Mutating a nanobody against a Bacteroidales virulence protein

The target, a virulence protein from Bacteroidales: MKREIIHITEDGRIVIPAVHSDKIRMDEAELVGLFNVVAPTLRAAKRRIYKLGILQPFTAEQRIPLKEGYQVVYNLEMIFALAFQINTYPAQQLREYIISRLFQSEKSMVICMMNGNHKSYLKC

The starting nanobody: QVQLQESGGGLVQAGGSLRLSCAASGNTISDLAVGWYRQAPGKEREFVAGIYGGNTLYADSVKGRFTISRDNAKNTVYLQMNSLKPEDTAVYYCAATDTDRLLQYWGQGTQVTVSS

Modelled complex:
Amino acid sequence: MKREIIHITEDGRIVIPAVHSDKIRMDEAELVGLFNVVAPTLRAAKRRIYKLGILQPFTAEQRIPLKEGYQVVYNLEMIFALAFQINTYPAQQLREYIISRLFQSEKSMVICMMNGNHKSYLKC
Amino acid sequence: QVQLQESGGGLVQAGGSLRLSCAASGNTISDLAVGWYRQAPGKEREFVAGIYGGNTLYADSVKGRFTISRDNAKNTVYLQMNSLKPEDTAVYYCAATDTDRLLQYWGQGTQVTVSS
């Protein structure tokens, strides 16, 4: 499976690939590097996200087969959730990017919420 | 450790129903984030439905047809599959995540075959 990551360059810039969001998947070591933390700090943040019910492991995580065994990767939604749980400079930069991206429009944003029942739909 | 045993698979005609069971031992299933996945021949394993605490989630392809539930007294998670289609033919896997330890456990899978 081909995947892209968010990473920090040698000169300290954060690079977000210009790809569809479902292509961005990162493993634990990559997230540790991105957020400039140690693994126990990242794991504590993951536990908080799951315990609060913000995201669920069965949708936030994906198992990728390797030659032997597998690798666990996390989707973009989980990466952003971690950015809001971790207090480091790279996490702050990601949070600021997300906020700035949303508020570049001159028009109000409309978010349509759908009823989870397939037999009824809310018209937006 | 946690062990998961799937059951309830089999052959069923299109339009029929099956109920899959995922029985847990070695931990209390209500403490786990439990998901059903499926893998058809030649395809990647895909998420079907999940339950954790009071929250349930479904893949778009099964919404309205499948229902996930939990019986804490039996330490078991169920997947009720109604209005089955040939496209639902796959090996179905139960997986559970211990969110405290960040450990995931998998069952061996159960075959579901839907004939037209």

The site combined a basic helix (Arg43, Lys46, Arg47, Tyr50), a loop presenting Gln56, Pro57 and Phe58, and a strand bearing Arg63. The nanobody initially laid CDR3 along the helix and gathered its Ala33, Phe47, Tyr52 and Leu57 around target Phe58. Numbering is sequential along each chain and follows no antibody scheme.

All structures and binding changes were computed predictions, not measurements. Each mutant was made from the best design so far, called the template.

1. G50M/I51V/N55M/L102Q was computed to be strongly negative for binding relative to the start. The binder's Leu102 had rested against target Arg43, Lys46, Arg47 and Tyr50, whose long carbon chains and ring can accommodate a hydrophobic partner. No reliable pose emerged, so polar glutamine there and methionine crowding target Phe58 were only possible causes.

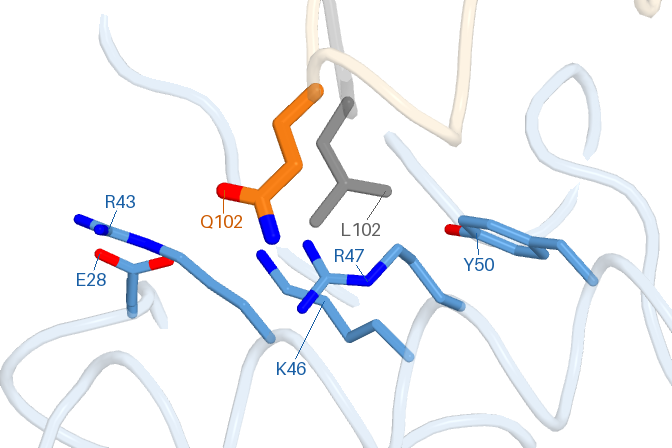
L102Q on the template's pose near target Arg43, Lys46, Arg47 and Tyr50, with the old side chain gray, the new orange and the target blue. Each close-up shows one of several predicted models, with close polar atoms joined by dashes; the discussion ignores those that don't recur across predictions.

2. With A33I/G50L/N55Y/L57T, predicted binding dropped steeply, and the nanobody could not be placed with confidence. Its Ala33, Gly50 and Leu57 had all bordered target Phe58, and enlarging the first two may have left that ring too little room.

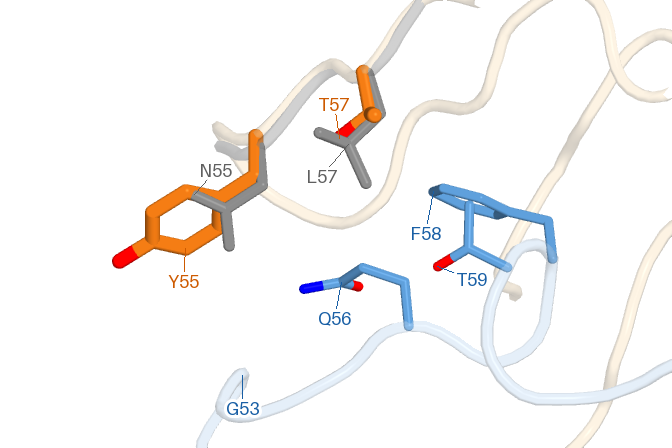
L57T and N55Y on the template's pose, near target Gly53, Gln56 and Phe58.

3. Against the template, L57Y/T99V was predicted to make a better binder. Tyr57 kept leucine's contact with target Phe58 and added packing and a hydrogen bond to Gln56. Val99, shaped like threonine but nonpolar, stayed on target Tyr50 and Pro57 and also reached Lys51. Either change could have supplied the gain, and both went into the new template.

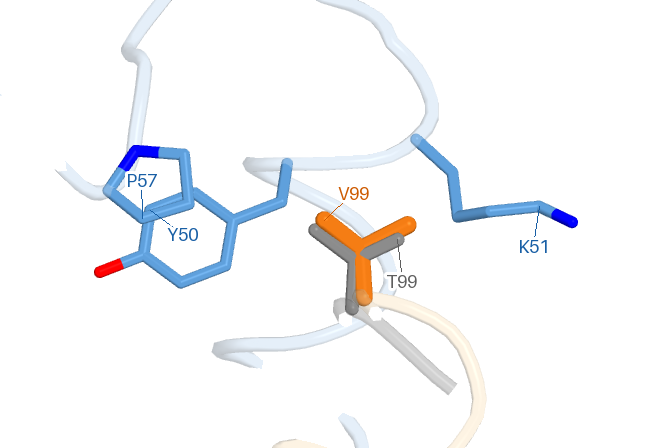
T99V beside target Tyr50, Lys51 and Pro57.

4. Under G35N/Y52F/T97I/V99Y, modelled binding was far worse, with no dependable pose. The binder's Thr97 and Val99 had both lain against target Pro57, where larger replacements may not have fitted, while Asn35 added bulk near target Phe58.

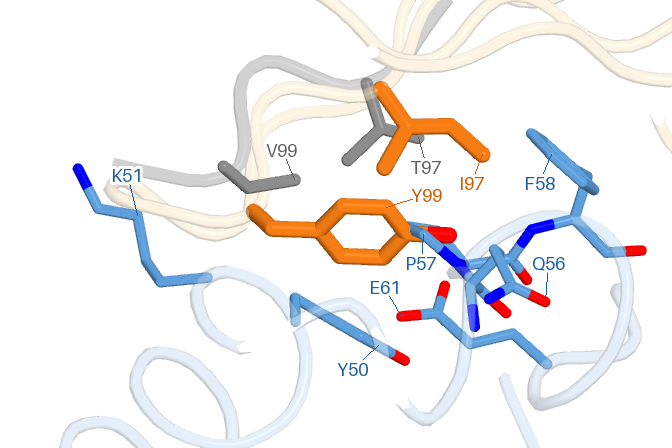
V99Y and T97I on the template's pose, near target Tyr50 and Pro57.

5. L32F/G53D/G54R/L102G was computed to be positive for binding, and the nanobody shifted on the target. Leu102 had lain against the helix, whereas Gly102 hydrogen-bonded through its backbone to target Arg63, perhaps helped by glycine's flexibility. Asp53 met target Lys51, a suitable neighbour for an acid, while Phe32 and Arg54 made no lasting contact. The binder's Tyr52 now sat on target Tyr50 and Pro57, and its Asn55 bonded to the backbone of target Lys51. All four changes were carried forward as the template.

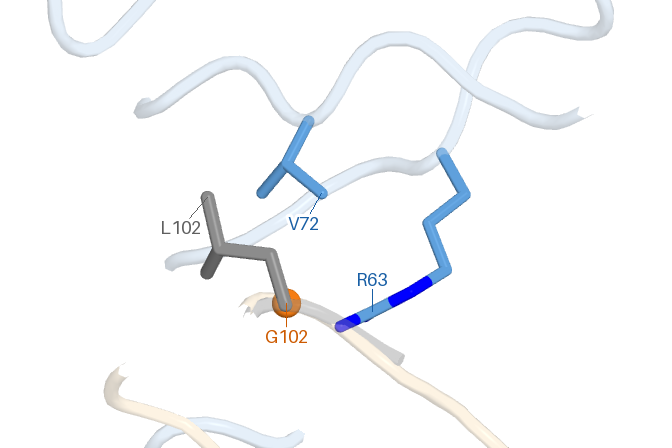
L102G near target Arg63 and Val72, with the old binder laid onto the new pose.

6. With G35I/D53E/N55W/V99D, predicted binding fell sharply, leaving no trustworthy pose. Asp99 put a charge where valine had covered the rings of target Tyr50 and Pro57, and Trp55 replaced the amide bonded to target Lys51. Either could have been costly.

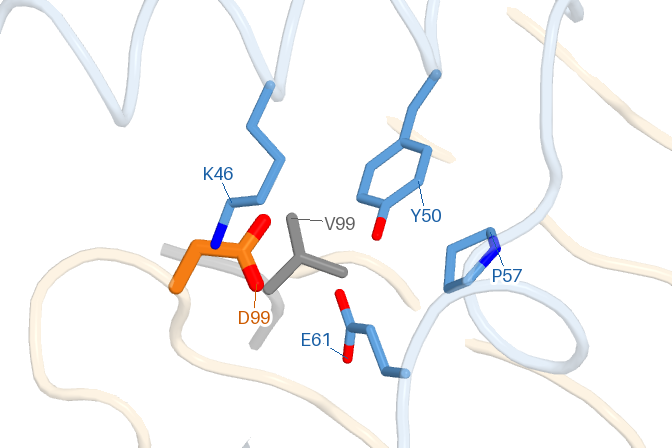
V99D among target Lys46, Tyr50, Pro57 and Glu61.

7. G35D/G50V/Y52F/Y57E was predicted to leave a much poorer binder than the template, and its placement was uncertain. The binder's Gly35, Gly50 and Tyr57 had flanked target Phe58, so two acids and a branched side chain probably made poor surroundings for that hydrophobic ring.

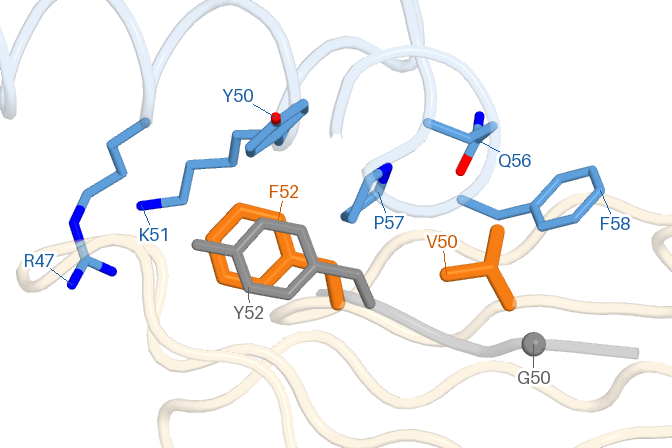
Y52F and G50V with target Tyr50, Pro57 and Phe58.

8. Under N55T/Y57N, computed binding was worse. The binder's Asn55 and Tyr57 had hydrogen-bonded to the target backbone at Lys51 and Gly53, respectively. Both replacements settled on target Gln56, and tyrosine's contact with Phe58 disappeared. New hydrogen bonds to Gln56 and a salt bridge from binder Asp53 to target Lys51 apparently did not compensate.

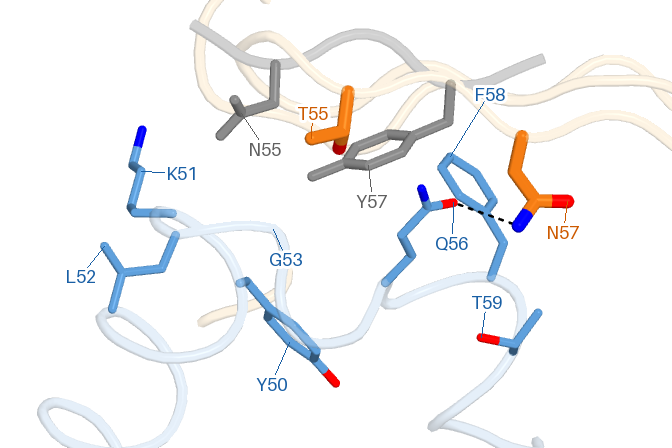
Y57N and N55T with target Lys51, Gly53, Gln56 and Phe58.

9. Y57K/V99I came out about flat for predicted binding, and the template stayed. Ile99 preserved valine's packing against target Tyr50 and Pro57 and its backbone bond to Lys46. Lys57 touched only target Gln56, but new contacts elsewhere, including a salt bridge from binder Asp31 to target Arg47, may have offset the loss of tyrosine.

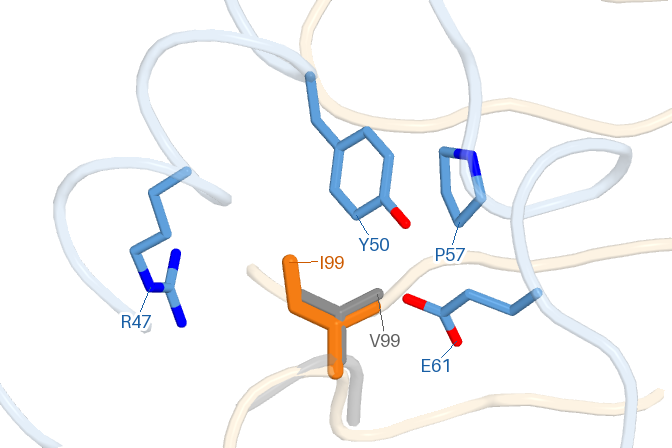
V99I beside target Arg47, Tyr50 and Pro57.

10. With Y52F/T97S, modelled binding held roughly steady, and neither change was kept. Phe52 covered target Tyr50 and Pro57 as tyrosine had, suggesting that the ring mattered more than its hydroxyl. Ser97, like threonine, only grazed target Arg63.

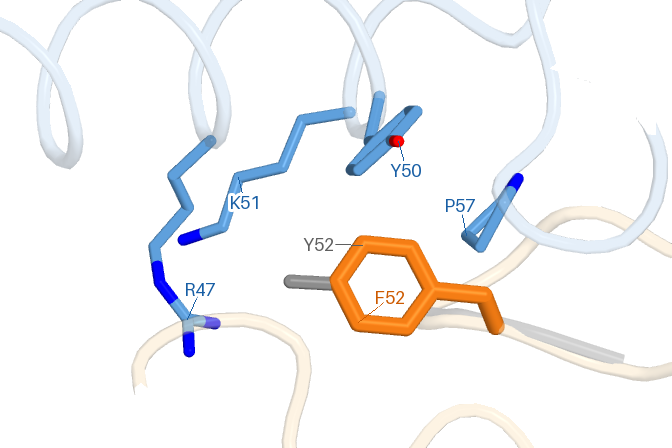
Y52F beside target Tyr50, Lys51 and Pro57.

11. Against the template, D53G/Y57L was predicted to give a poorer binder. Both changes restored starting residues. The binder's Gly53 lost contact with target Lys51, while its Leu57 could not hydrogen-bond to target Gly53 and merely brushed the loop. The two losses could not be weighed separately.

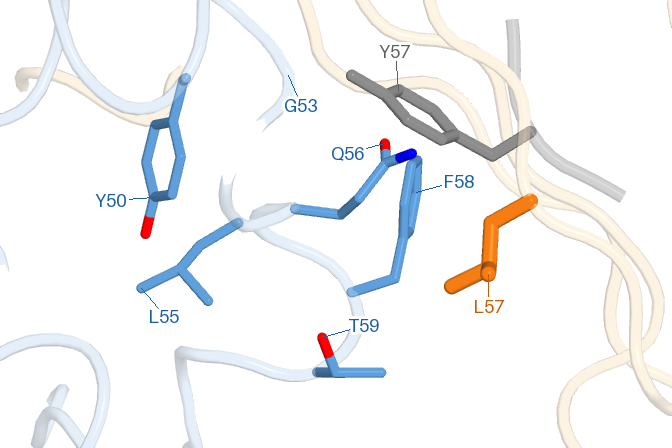
Y57L with target Gly53, Gln56, Phe58 and Thr59.

12. Under N55V/D100Q, predicted binding was far worse, and no convincing pose was found. The binder's Asp100 had formed a salt bridge with target Arg47, which neutral glutamine cannot do, and Val55 lacked a polar group for the backbone of target Lys51. Both losses plausibly contributed.

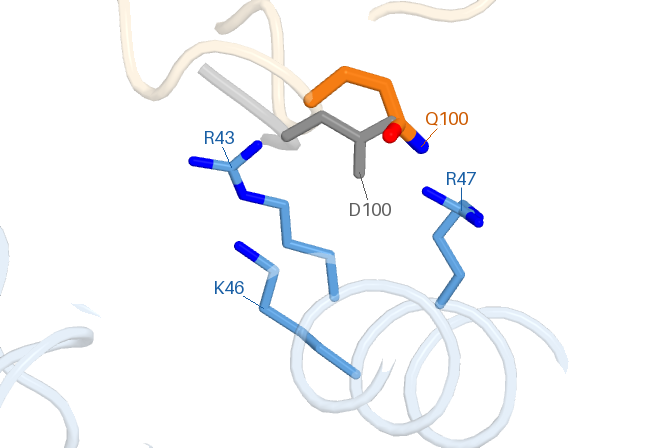
D100Q on the template's pose, near target Arg43, Lys46 and Arg47.

13. G35D/D100E was computed to be heavily negative for binding, without a reliable pose. Glu100 kept the charge that had paired with target Arg47, so either its extra length was unsuitable or the damage came from placing Asp35 beside target Phe58, or both.

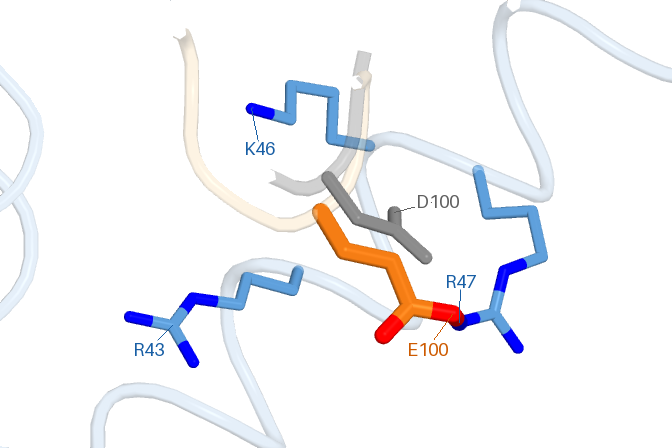
D100E with target Arg43, Lys46 and Arg47.

14. With A33Q/D100S, modelled binding dropped a long way, and the pose was unresolved. The binder's small Ala33 had nestled against target Pro57 and Phe58, probably an awkward place for a long polar side chain. Ser100 also gave up the charge facing target Arg47.

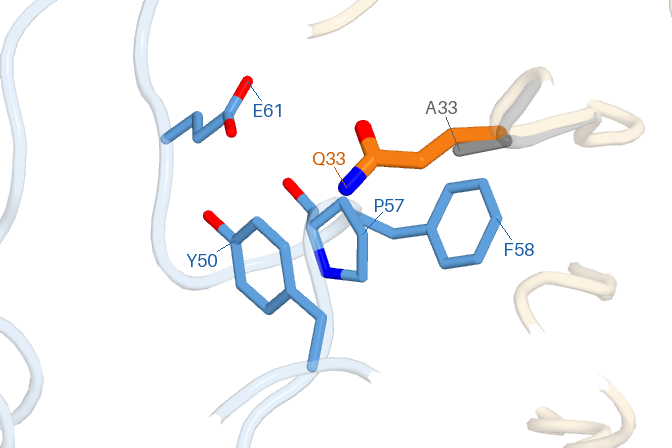
A33Q on the template's pose, near target Tyr50, Pro57 and Phe58.

15. G35N/G50T/D53S/Y57W was predicted to make a far weaker binder than the template. Thr50 and Trp57 both lay against target Phe58, but binder Ala33 lost that ring, and the bond from position 57 to target Gly53 was gone. Ser53 let go of target Lys51, and binder Arg101 approached target Arg43, a likely repulsion.

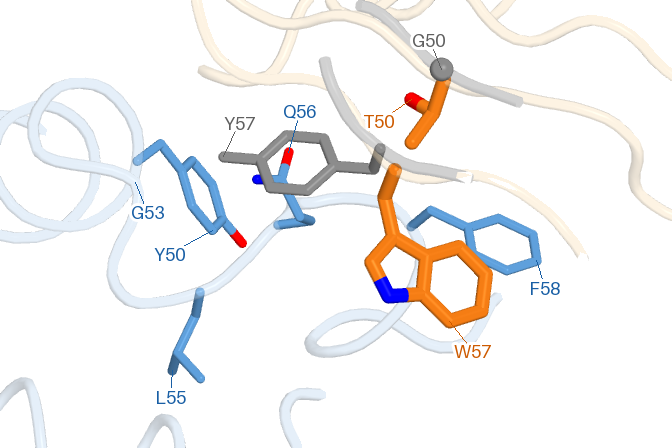
Y57W and G50T with target Gly53, Gln56 and Phe58.

16. Under G50V/Y57S/V99L/G102Y, computed binding was much worse, with no clear placement. Tyr102 may have disturbed the backbone geometry that let glycine bond to target Arg63. Near target Phe58, Ser57 removed an aromatic partner and Val50 added bulk.

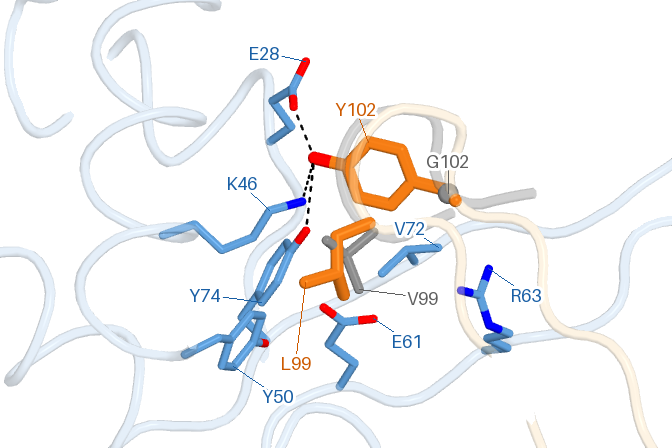
G102Y and V99L with target Lys46, Tyr50, Arg63 and Val72.

17. A33W/V34Y/T97W/Q104W was strongly negative for predicted binding. All three tryptophans reached target Pro57, and two also met Phe58. However, the nanobody moved, taking its Tyr52 off target Tyr50 and Pro57 and its Asp53 off Lys51. The large rings seemed to displace a better arrangement.

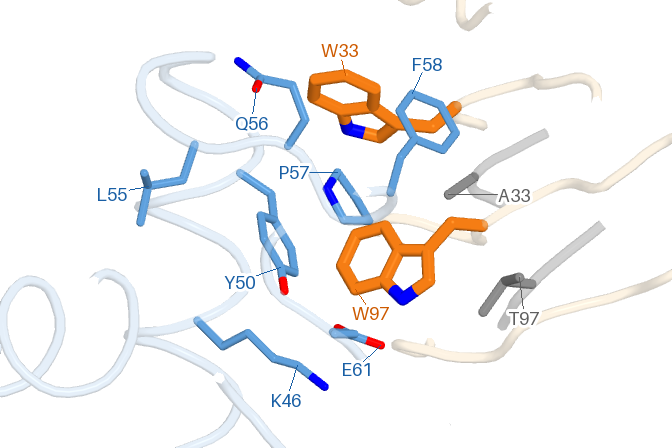
A33W and T97W with target Tyr50, Gln56, Pro57 and Phe58.

18. With V34A/G50W/Y52V/N55W, predicted binding plunged, and no pose was credible. Val52 removed the ring that had covered target Tyr50 and Pro57, Trp55 replaced the hydrogen-bond partner of target Lys51, and Trp50 may have collided with target Phe58.

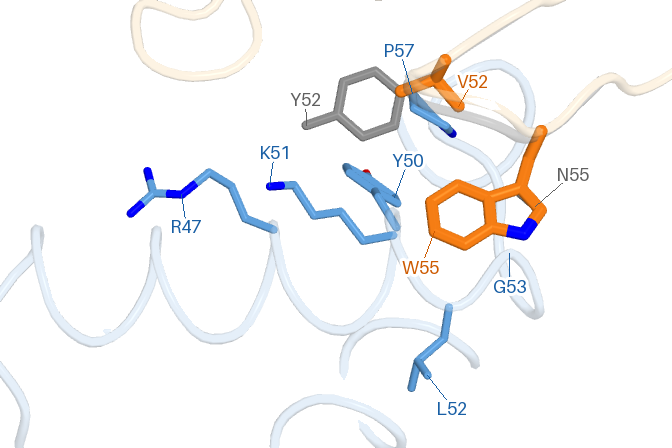
Y52V and N55W on the template's pose, near target Tyr50, Lys51 and Pro57.

19. Against the template, F32Y/D53G/R54G/L103K was expected to bind less well. Of the residues replaced, only Asp53 had made a firm contact, with target Lys51. That went, as did the bonds from the unchanged binder Asn55 and Tyr57 to the target backbone, suggesting that two adjacent glycines loosened CDR2.

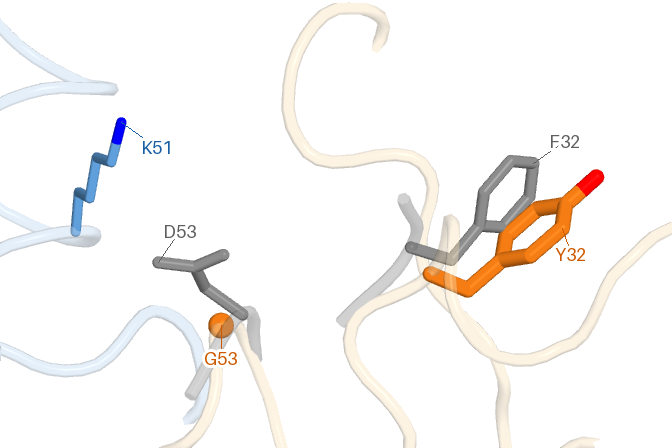
D53G and F32Y with target Lys51.

The best design was mutant 5, carrying L32F/G53D/G54R/L57Y/T99V/L102G. It was predicted to bind far better than the start, with moderate confidence in the modelled interface.

Its sequence: QVQLQESGGGLVQAGGSLRLSCAASGNTISDFAVGWYRQAPGKEREFVAGIYDRNTYYADSVKGRFTISRDNAKNTVYLQMNSLKPEDTAVYYCAATDVDRGLQYWGQGTQVTVSS

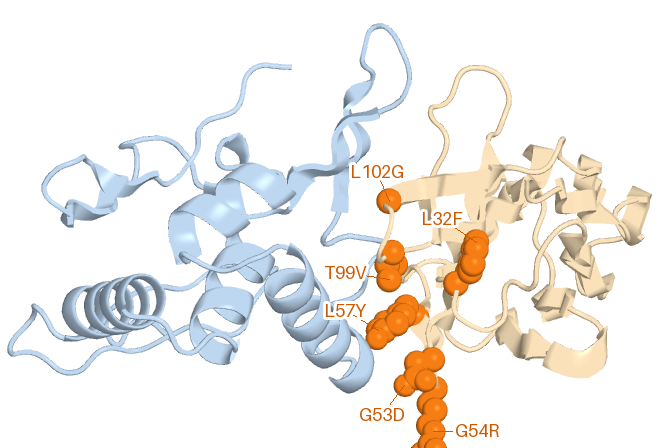
The final complex, with the target pale blue, the binder pale orange and side chains that differ from the start as orange spheres.

The predictions favored a close hydrophobic fit around target Tyr50, Pro57 and Phe58. On the binder, that meant a small Ala33, framework Phe47, tyrosine or phenylalanine at 52, and valine or isoleucine at 99. Binder Asn55 and Tyr57 added hydrogen bonds to the target backbone, although Lys57 was tolerated alongside Ile99. The target's basic residues were best met by binder Asp53 at Lys51, Asp100 at Arg47, and the Gly102 backbone at Arg63.

The predictions disfavored every mutant that enlarged binder Ala33, Gly35 or Gly50, or replaced Asp53, Asn55 or Asp100. Because changes always came in groups, these preferences remain inferences. Together they argued for leaving room for target Phe58, preserving the surrounding polar contacts, and keeping acids and extra bulky rings out of the hydrophobic centre.